# Nanobody replacements against the DUF1016 N-terminal domain protein of Capnocytophaga

## The starting design and how it sits

The target is a DUF1016 N-terminal domain-containing protein from Capnocytophaga, and the chain shown may be only one domain of it. The binder is a nanobody. Both are numbered sequentially along the chains below, so the nanobody numbers do not follow an antibody scheme.

Target: MKKEVTLQESLITDLRTLINEARNKVALIVNTEITLLYWHIGKRINEEVLGNQRAEYGKQIVSTLSTQLTKEYGRGFELRNLRRMMQFAELFPDFQIVAPLARQLSWSLNSPHEPSCTSNYRK

Starting design: QVQLVESGGGLVQAGGSLRLSCAASGFIDSIIGMYWYRQAPGKEREWVAAISRSGSDTRYADSVKGRFTISRDNAKNTVYLQMNSLKPEDTAVYYCNVRLWDDNDELEDYWGQGTQVTVSA

The structures are predicted, and each effect on binding described here comes from a computed interface score; nothing has been measured at the bench.

The nanobody sits on two stretches of target helix, one around Lys43 to Val62 and the other around Leu79 to Glu90, together with the loop residues Asn52 to Ala55 and Pro93. Leu50 of the target lies under the middle of the interface, where binder Tyr35 (CDR1) and Ala50, Asp57 and Arg59 (CDR2) all pack on it. Tyr35 also hydrogen-bonds the backbone of target Val49. At one edge, CDR2 residues Arg53, Ser54 and Ser56 meet target Glu90 and Pro93.

CDR3 covers the rest. Trp101 lies on target Val62, Arg83 and Met86, Asp105 forms salt bridges with target Arg80 and Arg83, Leu107 packs on Val49, and Glu108 pairs with Lys59. Arg99 and Asp109 pack on target Ala55, as does the framework residue Trp111, while framework Trp47 packs on Gln53.

Each mutant below is compared with the template, meaning the best design found up to that point.

## Ser52His/Trp101Glu

Ser52, in CDR2, only grazes target Leu50 and Glu90. Trp101, in CDR3, packs its broad aromatic ring on target Val62, Arg83 and Met86. This mutant puts histidine at the first position and glutamate at the second.

The predicted effect is strongly negative, and the template stays. The model no longer places the binder with confidence, so there are no new contacts to read. A likely factor is that glutamate, smaller and charged, cannot replace tryptophan's cover over Val62 and Met86, though the histidine is not tested separately.

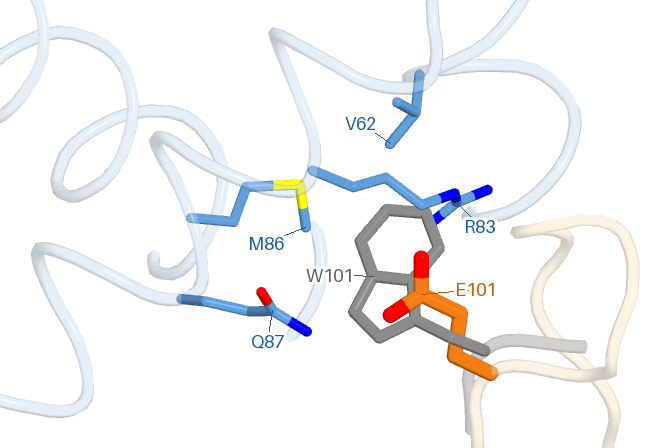
Close-up of Trp101Glu, with target residues Val62, Arg83, Met86 and Gln87. The close-ups each come from a single predicted structure, whose polar contacts are dashed; some don't hold up in repeat predictions, and the text doesn't count them.

## Ser54Asn/Leu107Ile

Ser54, in CDR2, hydrogen-bonds target Glu90 through both its backbone and its side chain. Leu107, in CDR3, packs on target Val49. The replacements are asparagine and isoleucine.

The mutant scores level with the template, which is kept. Asn54 holds the bonds to Glu90, adds one to that residue's backbone and packs on it. Ile107 still packs on Val49 and extends to Gly58, Lys59 and Val62. Both replacements are conservative, one polar for polar and one aliphatic for aliphatic, which may be why so little changes; the contacts do not explain why the additional packing earns nothing.

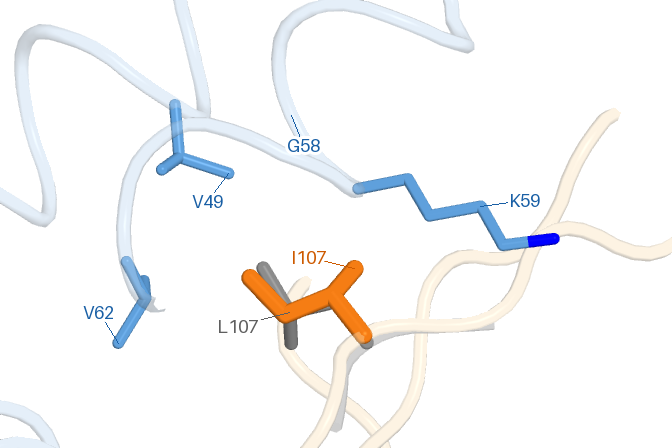
Close-up of Leu107Ile, with target residues Val49, Gly58, Lys59 and Val62.

## Ser54Ile/Asp105Arg

Ser54 again gives up its place beside target Glu90, this time to isoleucine. In CDR3, Asp105, which packs on target Leu79, Arg80 and Arg83 and forms salt bridges with both arginines, becomes arginine.

Predicted affinity decreases by a large margin, and the template is unchanged. No dependable pose emerges. Arginine at 105 would set positive charge against positive charge, a probable source of trouble, but isoleucine also removes a polar side chain beside Glu90, and the two effects cannot be separated.

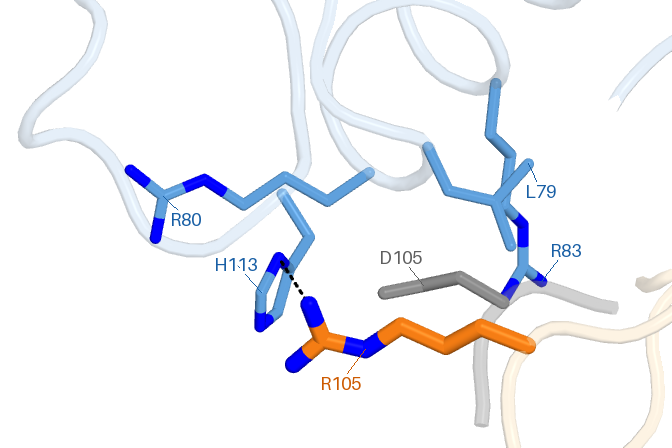
Close-up of Asp105Arg, with target residues Leu79, Arg80, Arg83 and His113.

## Trp101Glu/Asp105Met

Two CDR3 residues change together. Trp101, on target Val62, Arg83 and Met86, becomes glutamate, and Asp105, paired with target Arg80 and Arg83, becomes methionine.

The combination is computed to be highly unfavorable, so the template stands. The interface cannot be modelled reliably. The pair removes an aromatic surface from one place and a negative charge from another, and either loss could plausibly contribute.

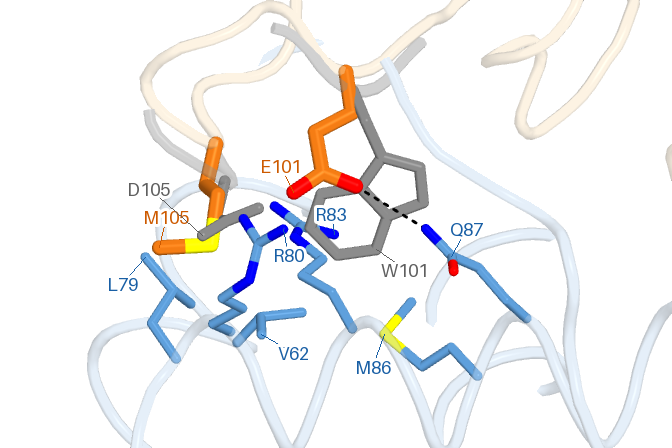
Close-up of Asp105Met and Trp101Glu, with target residues Val62, Leu79, Arg80, Arg83, Met86 and Gln87.

## Ser54Pro/Ser56Thr

Both replacements fall in CDR2. Ser54, hydrogen-bonded to target Glu90, becomes proline, and Ser56, which packs on target Pro93, becomes threonine.

The mutant scores neither clearly above nor clearly below the template, which is retained. Pro54 packs on Glu90 without the hydrogen bonds, and Thr56 makes only slight contact with Pro93. Elsewhere, binder Arg53 gains a salt bridge with Glu90 while binder Glu108 loses its own with target Lys59. The new charge pair at Glu90 may offset some of what is lost.

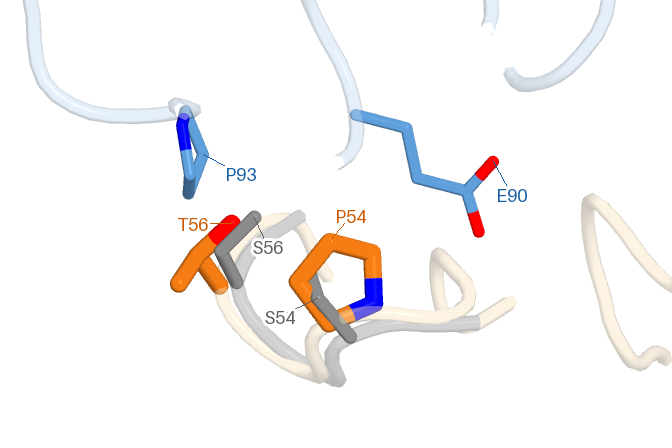
Close-up of Ser54Pro and Ser56Thr, with target residues Glu90 and Pro93.

## Ser56Arg/Asp105Pro

Ser56, against target Pro93, becomes arginine. Asp105, in its salt bridges with target Arg80 and Arg83, becomes proline.

The predicted effect is negative and large, leaving the template in place. The predicted complex is too uncertain to yield contacts. Proline carries no charge to answer the two arginines, which probably matters, although the share owed to Arg56 is unknown.

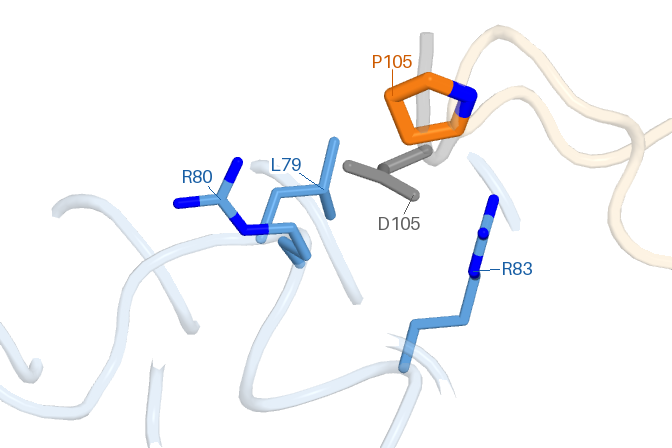
Close-up of Asp105Pro, with target residues Leu79, Arg80 and Arg83.

## Ala50Arg/Asp57Phe

Ala50 and Asp57, both in CDR2, pack on target Leu50. Asp57 also lies close to target Glu47, which has the same charge. The replacements are arginine and phenylalanine.

This mutant scores far below the template, which is carried forward again. Its binding mode is not resolved. Phenylalanine would remove the like charge near Glu47, yet the pair as a whole fails in the model; two much larger side chains over Leu50 may simply be too bulky.

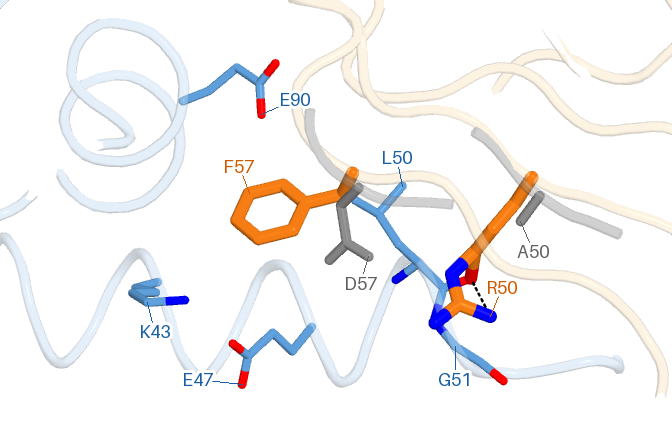
Close-up of Ala50Arg and Asp57Phe, with target residues Lys43, Glu47, Leu50, Gly51 and Glu90.

## Ser52Ile

Ser52 changes alone here. This small CDR2 residue, lightly touching target Leu50 and Glu90, becomes isoleucine.

Predicted affinity decreases, and the template remains. Ile52 does pack on Leu50 and Glu90, and binder Glu106 gains packing on target Leu79. In exchange, Ser54 loses its side-chain hydrogen bond to Glu90, and Glu108 loses its salt bridge with Lys59. The larger side chain may cost more in neighboring polar contacts than it earns in packing.

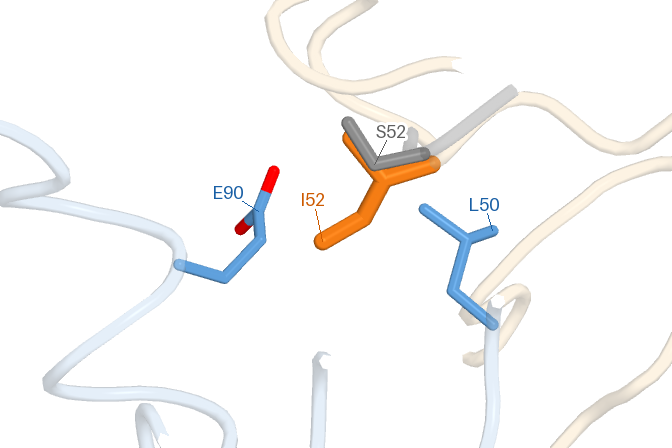
Close-up of Ser52Ile, with target residues Leu50 and Glu90.

## Arg99Trp/Asp109Gln

These CDR3 residues share target Ala55 as a packing partner, and the Arg99 side chain also hydrogen-bonds the backbone of target Val49. Tryptophan replaces the arginine, and glutamine replaces the aspartate.

The pair is computed to be unfavorable, and the template holds. Trp99 packs on target Glu56 and Lys59 instead, Gln109 has only marginal contact with Ala55 and Glu56, and binder Leu107 shifts from Val49 to Lys59. Tryptophan's bulk seems a poor substitute for arginine's polar reach, with Gln109 a possible contributor.

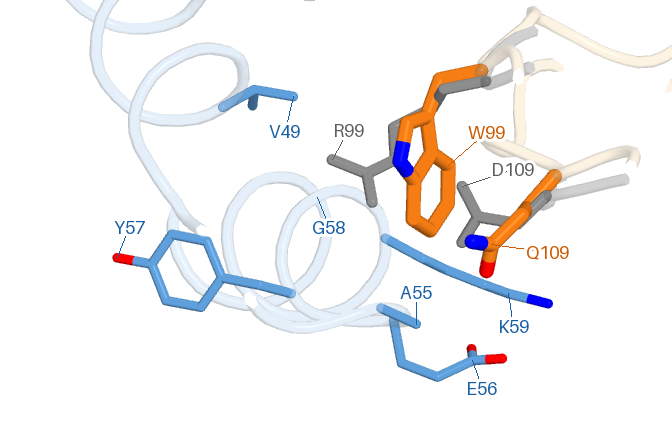
Close-up of Arg99Trp and Asp109Gln, with target residues Val49, Ala55, Glu56, Tyr57, Gly58 and Lys59.

## Leu107Phe

Leu107, in CDR3, packs on target Val49. A single replacement makes it phenylalanine.

The mutant scores above the template and becomes the new one. Phe107 keeps Val49 and adds packing on target Gly58 and Lys59. The gain comes despite the loss of Arg99's hydrogen bond to the Val49 backbone and of the salt bridge between Glu108 and Lys59. The larger aromatic side chain probably covers more of this surface.

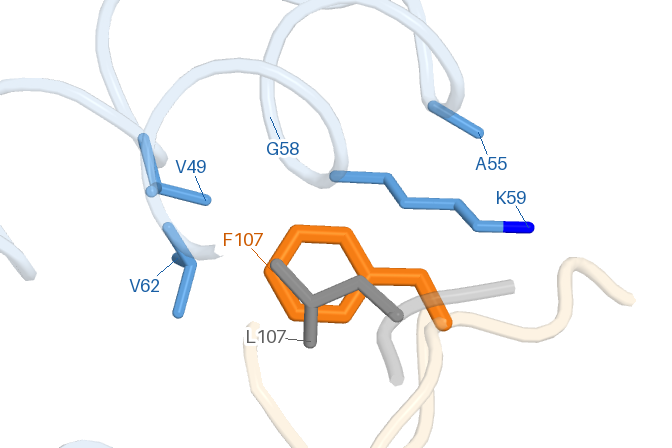
Close-up of Leu107Phe, with target residues Val49, Ala55, Gly58, Lys59 and Val62.

## Asp57Tyr/Asp102Tyr

Asp57 packs on target Leu50 with target Glu47 close by. Asp102, in CDR3, hydrogen-bonds target Arg83 through its backbone. Both become tyrosine in the Phe107 template.

The predicted effect is strongly negative, and the template does not change. No pose can be read with confidence. Each replacement exchanges a small charged residue for a large aromatic one, so crowding is a reasonable suspicion, at either position or both.

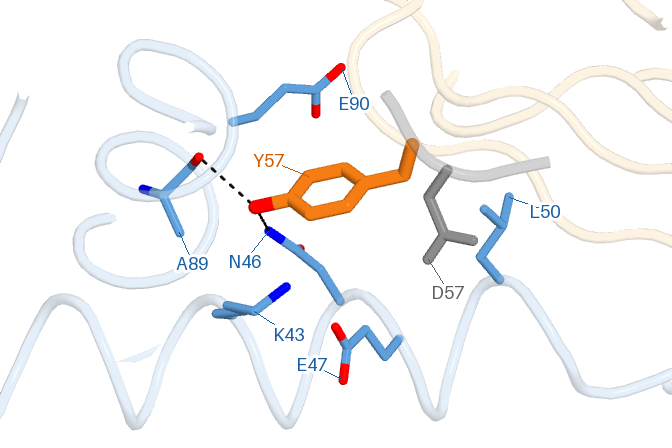
Close-up of Asp57Tyr, with target residues Lys43, Asn46, Glu47, Leu50, Ala89 and Glu90.

## Arg59Lys/Arg99Gly

Arg59, in CDR2, packs on target Leu50. Arg99 now hydrogen-bonds the backbone of target Gln53 and packs on Ala55. They become lysine and glycine.

The mutant falls far below the template, which is kept. Lys59 still packs on Leu50 and adds Gly51, whereas Gly99 hardly reaches Ala55. In CDR3, Trp101 loses Met86, Asp105 loses its packing on Arg83, and Phe107 trades Val49 for Glu56. Glycine has no side chain with which to replace arginine's contacts, a likely part of the loss, though Lys59 is not cleared.

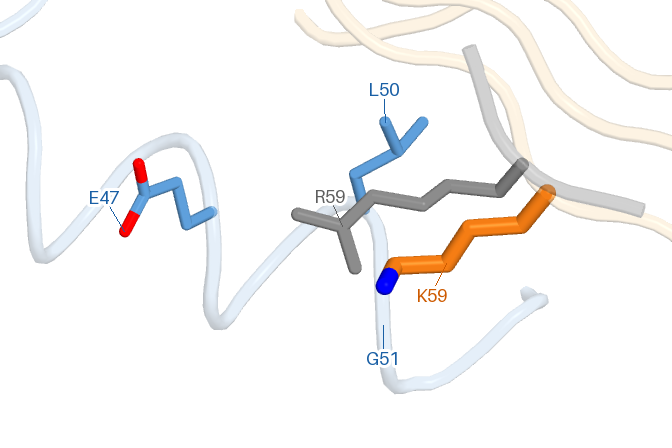
Close-up of Arg59Lys, with target residues Glu47, Leu50 and Gly51.

## Ala50Gln/Ser56Thr

Ala50 packs on target Leu50, and Ser56 packs on target Pro93. Glutamine and threonine take their places.

Predicted affinity decreases greatly, and the template survives. The complex is not confidently predicted. Thr56 also appears in the Ser54Pro pair, which holds level, so the longer, polar glutamine over Leu50 is the likelier problem, though not a proven one.

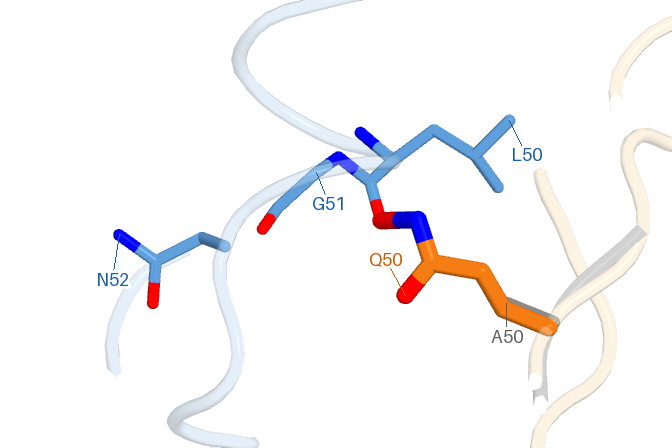
Close-up of Ala50Gln, with target residues Leu50, Gly51 and Asn52.

## Ser52Gly/Arg99Glu

Ser52 lightly touches target Leu50 and Glu90, while Arg99 hydrogen-bonds the Gln53 backbone and packs on Ala55. This mutant carries glycine and glutamate instead.

It scores below the template, which stays. Glu99 hydrogen-bonds the backbone of target Gly58, and Glu108 regains its salt bridge with Lys59. Against that, framework Tyr37 loses its bond to the Gln53 backbone, Ser54 its backbone bond to Glu90, and Asp105 its packing on Arg83. Reversing the charge at 99 appears to disturb the loop contacts, but Gly52 may share in the effect.

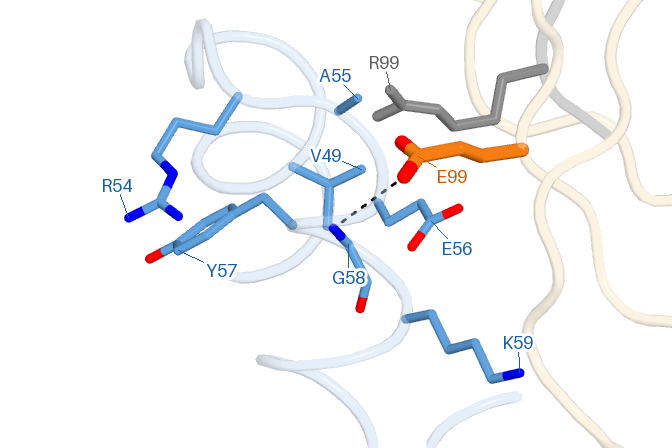
Close-up of Arg99Glu, with target residues Val49, Arg54, Ala55, Glu56, Tyr57, Gly58 and Lys59.

## Gly33Ser/Thr58Leu

Gly33, in CDR1, just touches target Leu50. Thr58, in CDR2, has no steady contact with the target. They become serine and leucine.

The pair is computed to be favorable and becomes the template. Ser33 lightly touches Val49 and Leu50, and Leu58 still has no steady contact. The visible gain is at unchanged Ile32, which now packs on target Met86, Gln87 and Glu90, while Arg99 loses Ala55 and Asp105 loses its packing on Arg83. The contacts do not show which replacement is responsible.

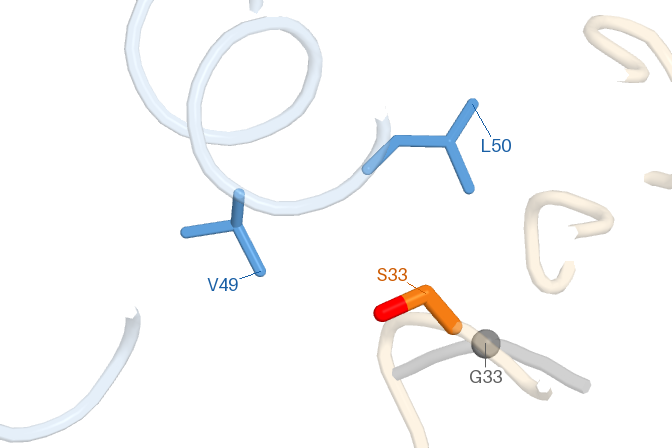
Close-up of Gly33Ser, with target residues Val49 and Leu50.

## Ala50Val/Phe107Gly

Ala50 packs on target Leu50. Phe107 now packs on target Val49, Gly58, Lys59, Val62 and Met86. Valine replaces the first and glycine the second.

The predicted effect is negative and large, so the template is retained. The model finds no trustworthy arrangement. Removing the whole aromatic side chain at 107 probably weighs heavily, while the part played by Val50 stays open.

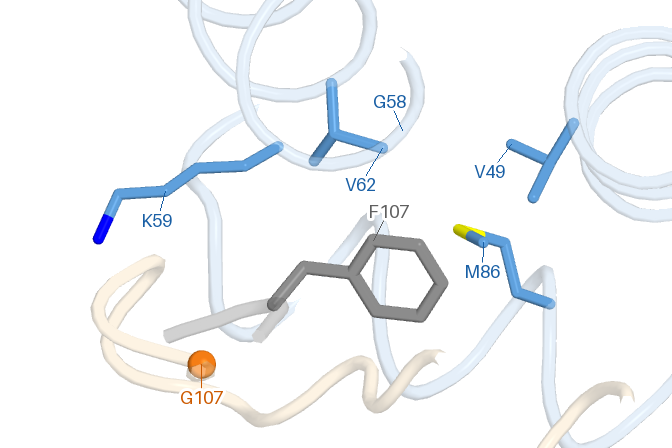
Close-up of Phe107Gly laid onto the earlier design's pose, with target residues Val49, Gly58, Lys59, Val62 and Met86.

## Ser30Arg/Asp109Asn

Ser30, in CDR1, brushes target Arg83 and Gln87. Asp109, in CDR3, packs on target Glu56 and hydrogen-bonds its backbone, with the two like charges close together. The replacements are arginine and asparagine.

The mutant scores above the template and takes its place. Asn109 hydrogen-bonds the backbone of target Ala55 and packs there, and Arg99 packs on Ala55 again. Asp105 regains packing on Arg83 but loses its salt bridge with Arg80, and Asp102 loses its backbone bond to Arg83. Neutral asparagine removes the like charge near Glu56, a plausible benefit; Arg30, by contrast, sits near target Arg83, and its own effect is not isolated.

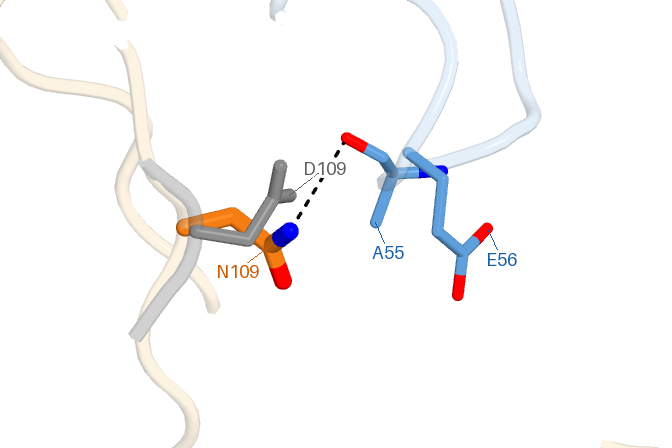
Close-up of Asp109Asn, with target residues Ala55 and Glu56.

## The final design

This last template is the best design overall, and it is predicted to bind far better than the starting one. It carries Ser30Arg, Gly33Ser, Thr58Leu, Leu107Phe and Asp109Asn.

Final design: QVQLVESGGGLVQAGGSLRLSCAASGFIDRIISMYWYRQAPGKEREWVAAISRSGSDLRYADSVKGRFTISRDNAKNTVYLQMNSLKPEDTAVYYCNVRLWDDNDEFENYWGQGTQVTVSA

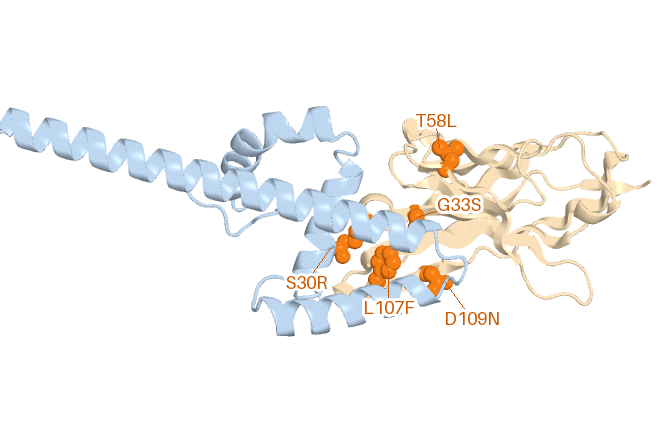
The whole final complex, target in pale blue and binder in pale orange, with the side chains that differ from the start as orange spheres.

## What this target wants from a binder

The predictions most clearly favor a large aromatic side chain at binder position 107, over target Val49, Gly58, Lys59, Val62 and Met86. Phenylalanine improves the score on its own, and isoleucine, in a pair, holds level with leucine.

They also favor keeping Trp101 on Val62 and Met86, and a negative charge at 105 facing target Arg80 and Arg83. Every mutant that changes either position does much worse, but always with a second replacement present.

Over target Leu50, small Ala50 and the original Asp57 look safest, since larger side chains there appear only in pairs that fail. Position 52 is best left small and polar: isoleucine alone lowers the score despite its added packing. Arg99 is worth keeping for its contacts with the target's 49 to 55 stretch, as tryptophan, glycine and glutamate all appear in losing pairs.

The edge near Glu90 and Pro93 is more forgiving. Asparagine or proline at 54, and threonine at 56, can appear in mutants that hold level. The salt bridge from Glu108 to Lys59 looks helpful but not decisive, because the Phe107 gain comes without it.

At 109, near target Ala55 and Glu56, a neutral asparagine is a reasonable choice, though its benefit is seen only alongside Arg30. The main things to avoid are positive charge facing Arg80 and Arg83, bulk over Leu50, and the loss of aromatic cover at 101 and 107.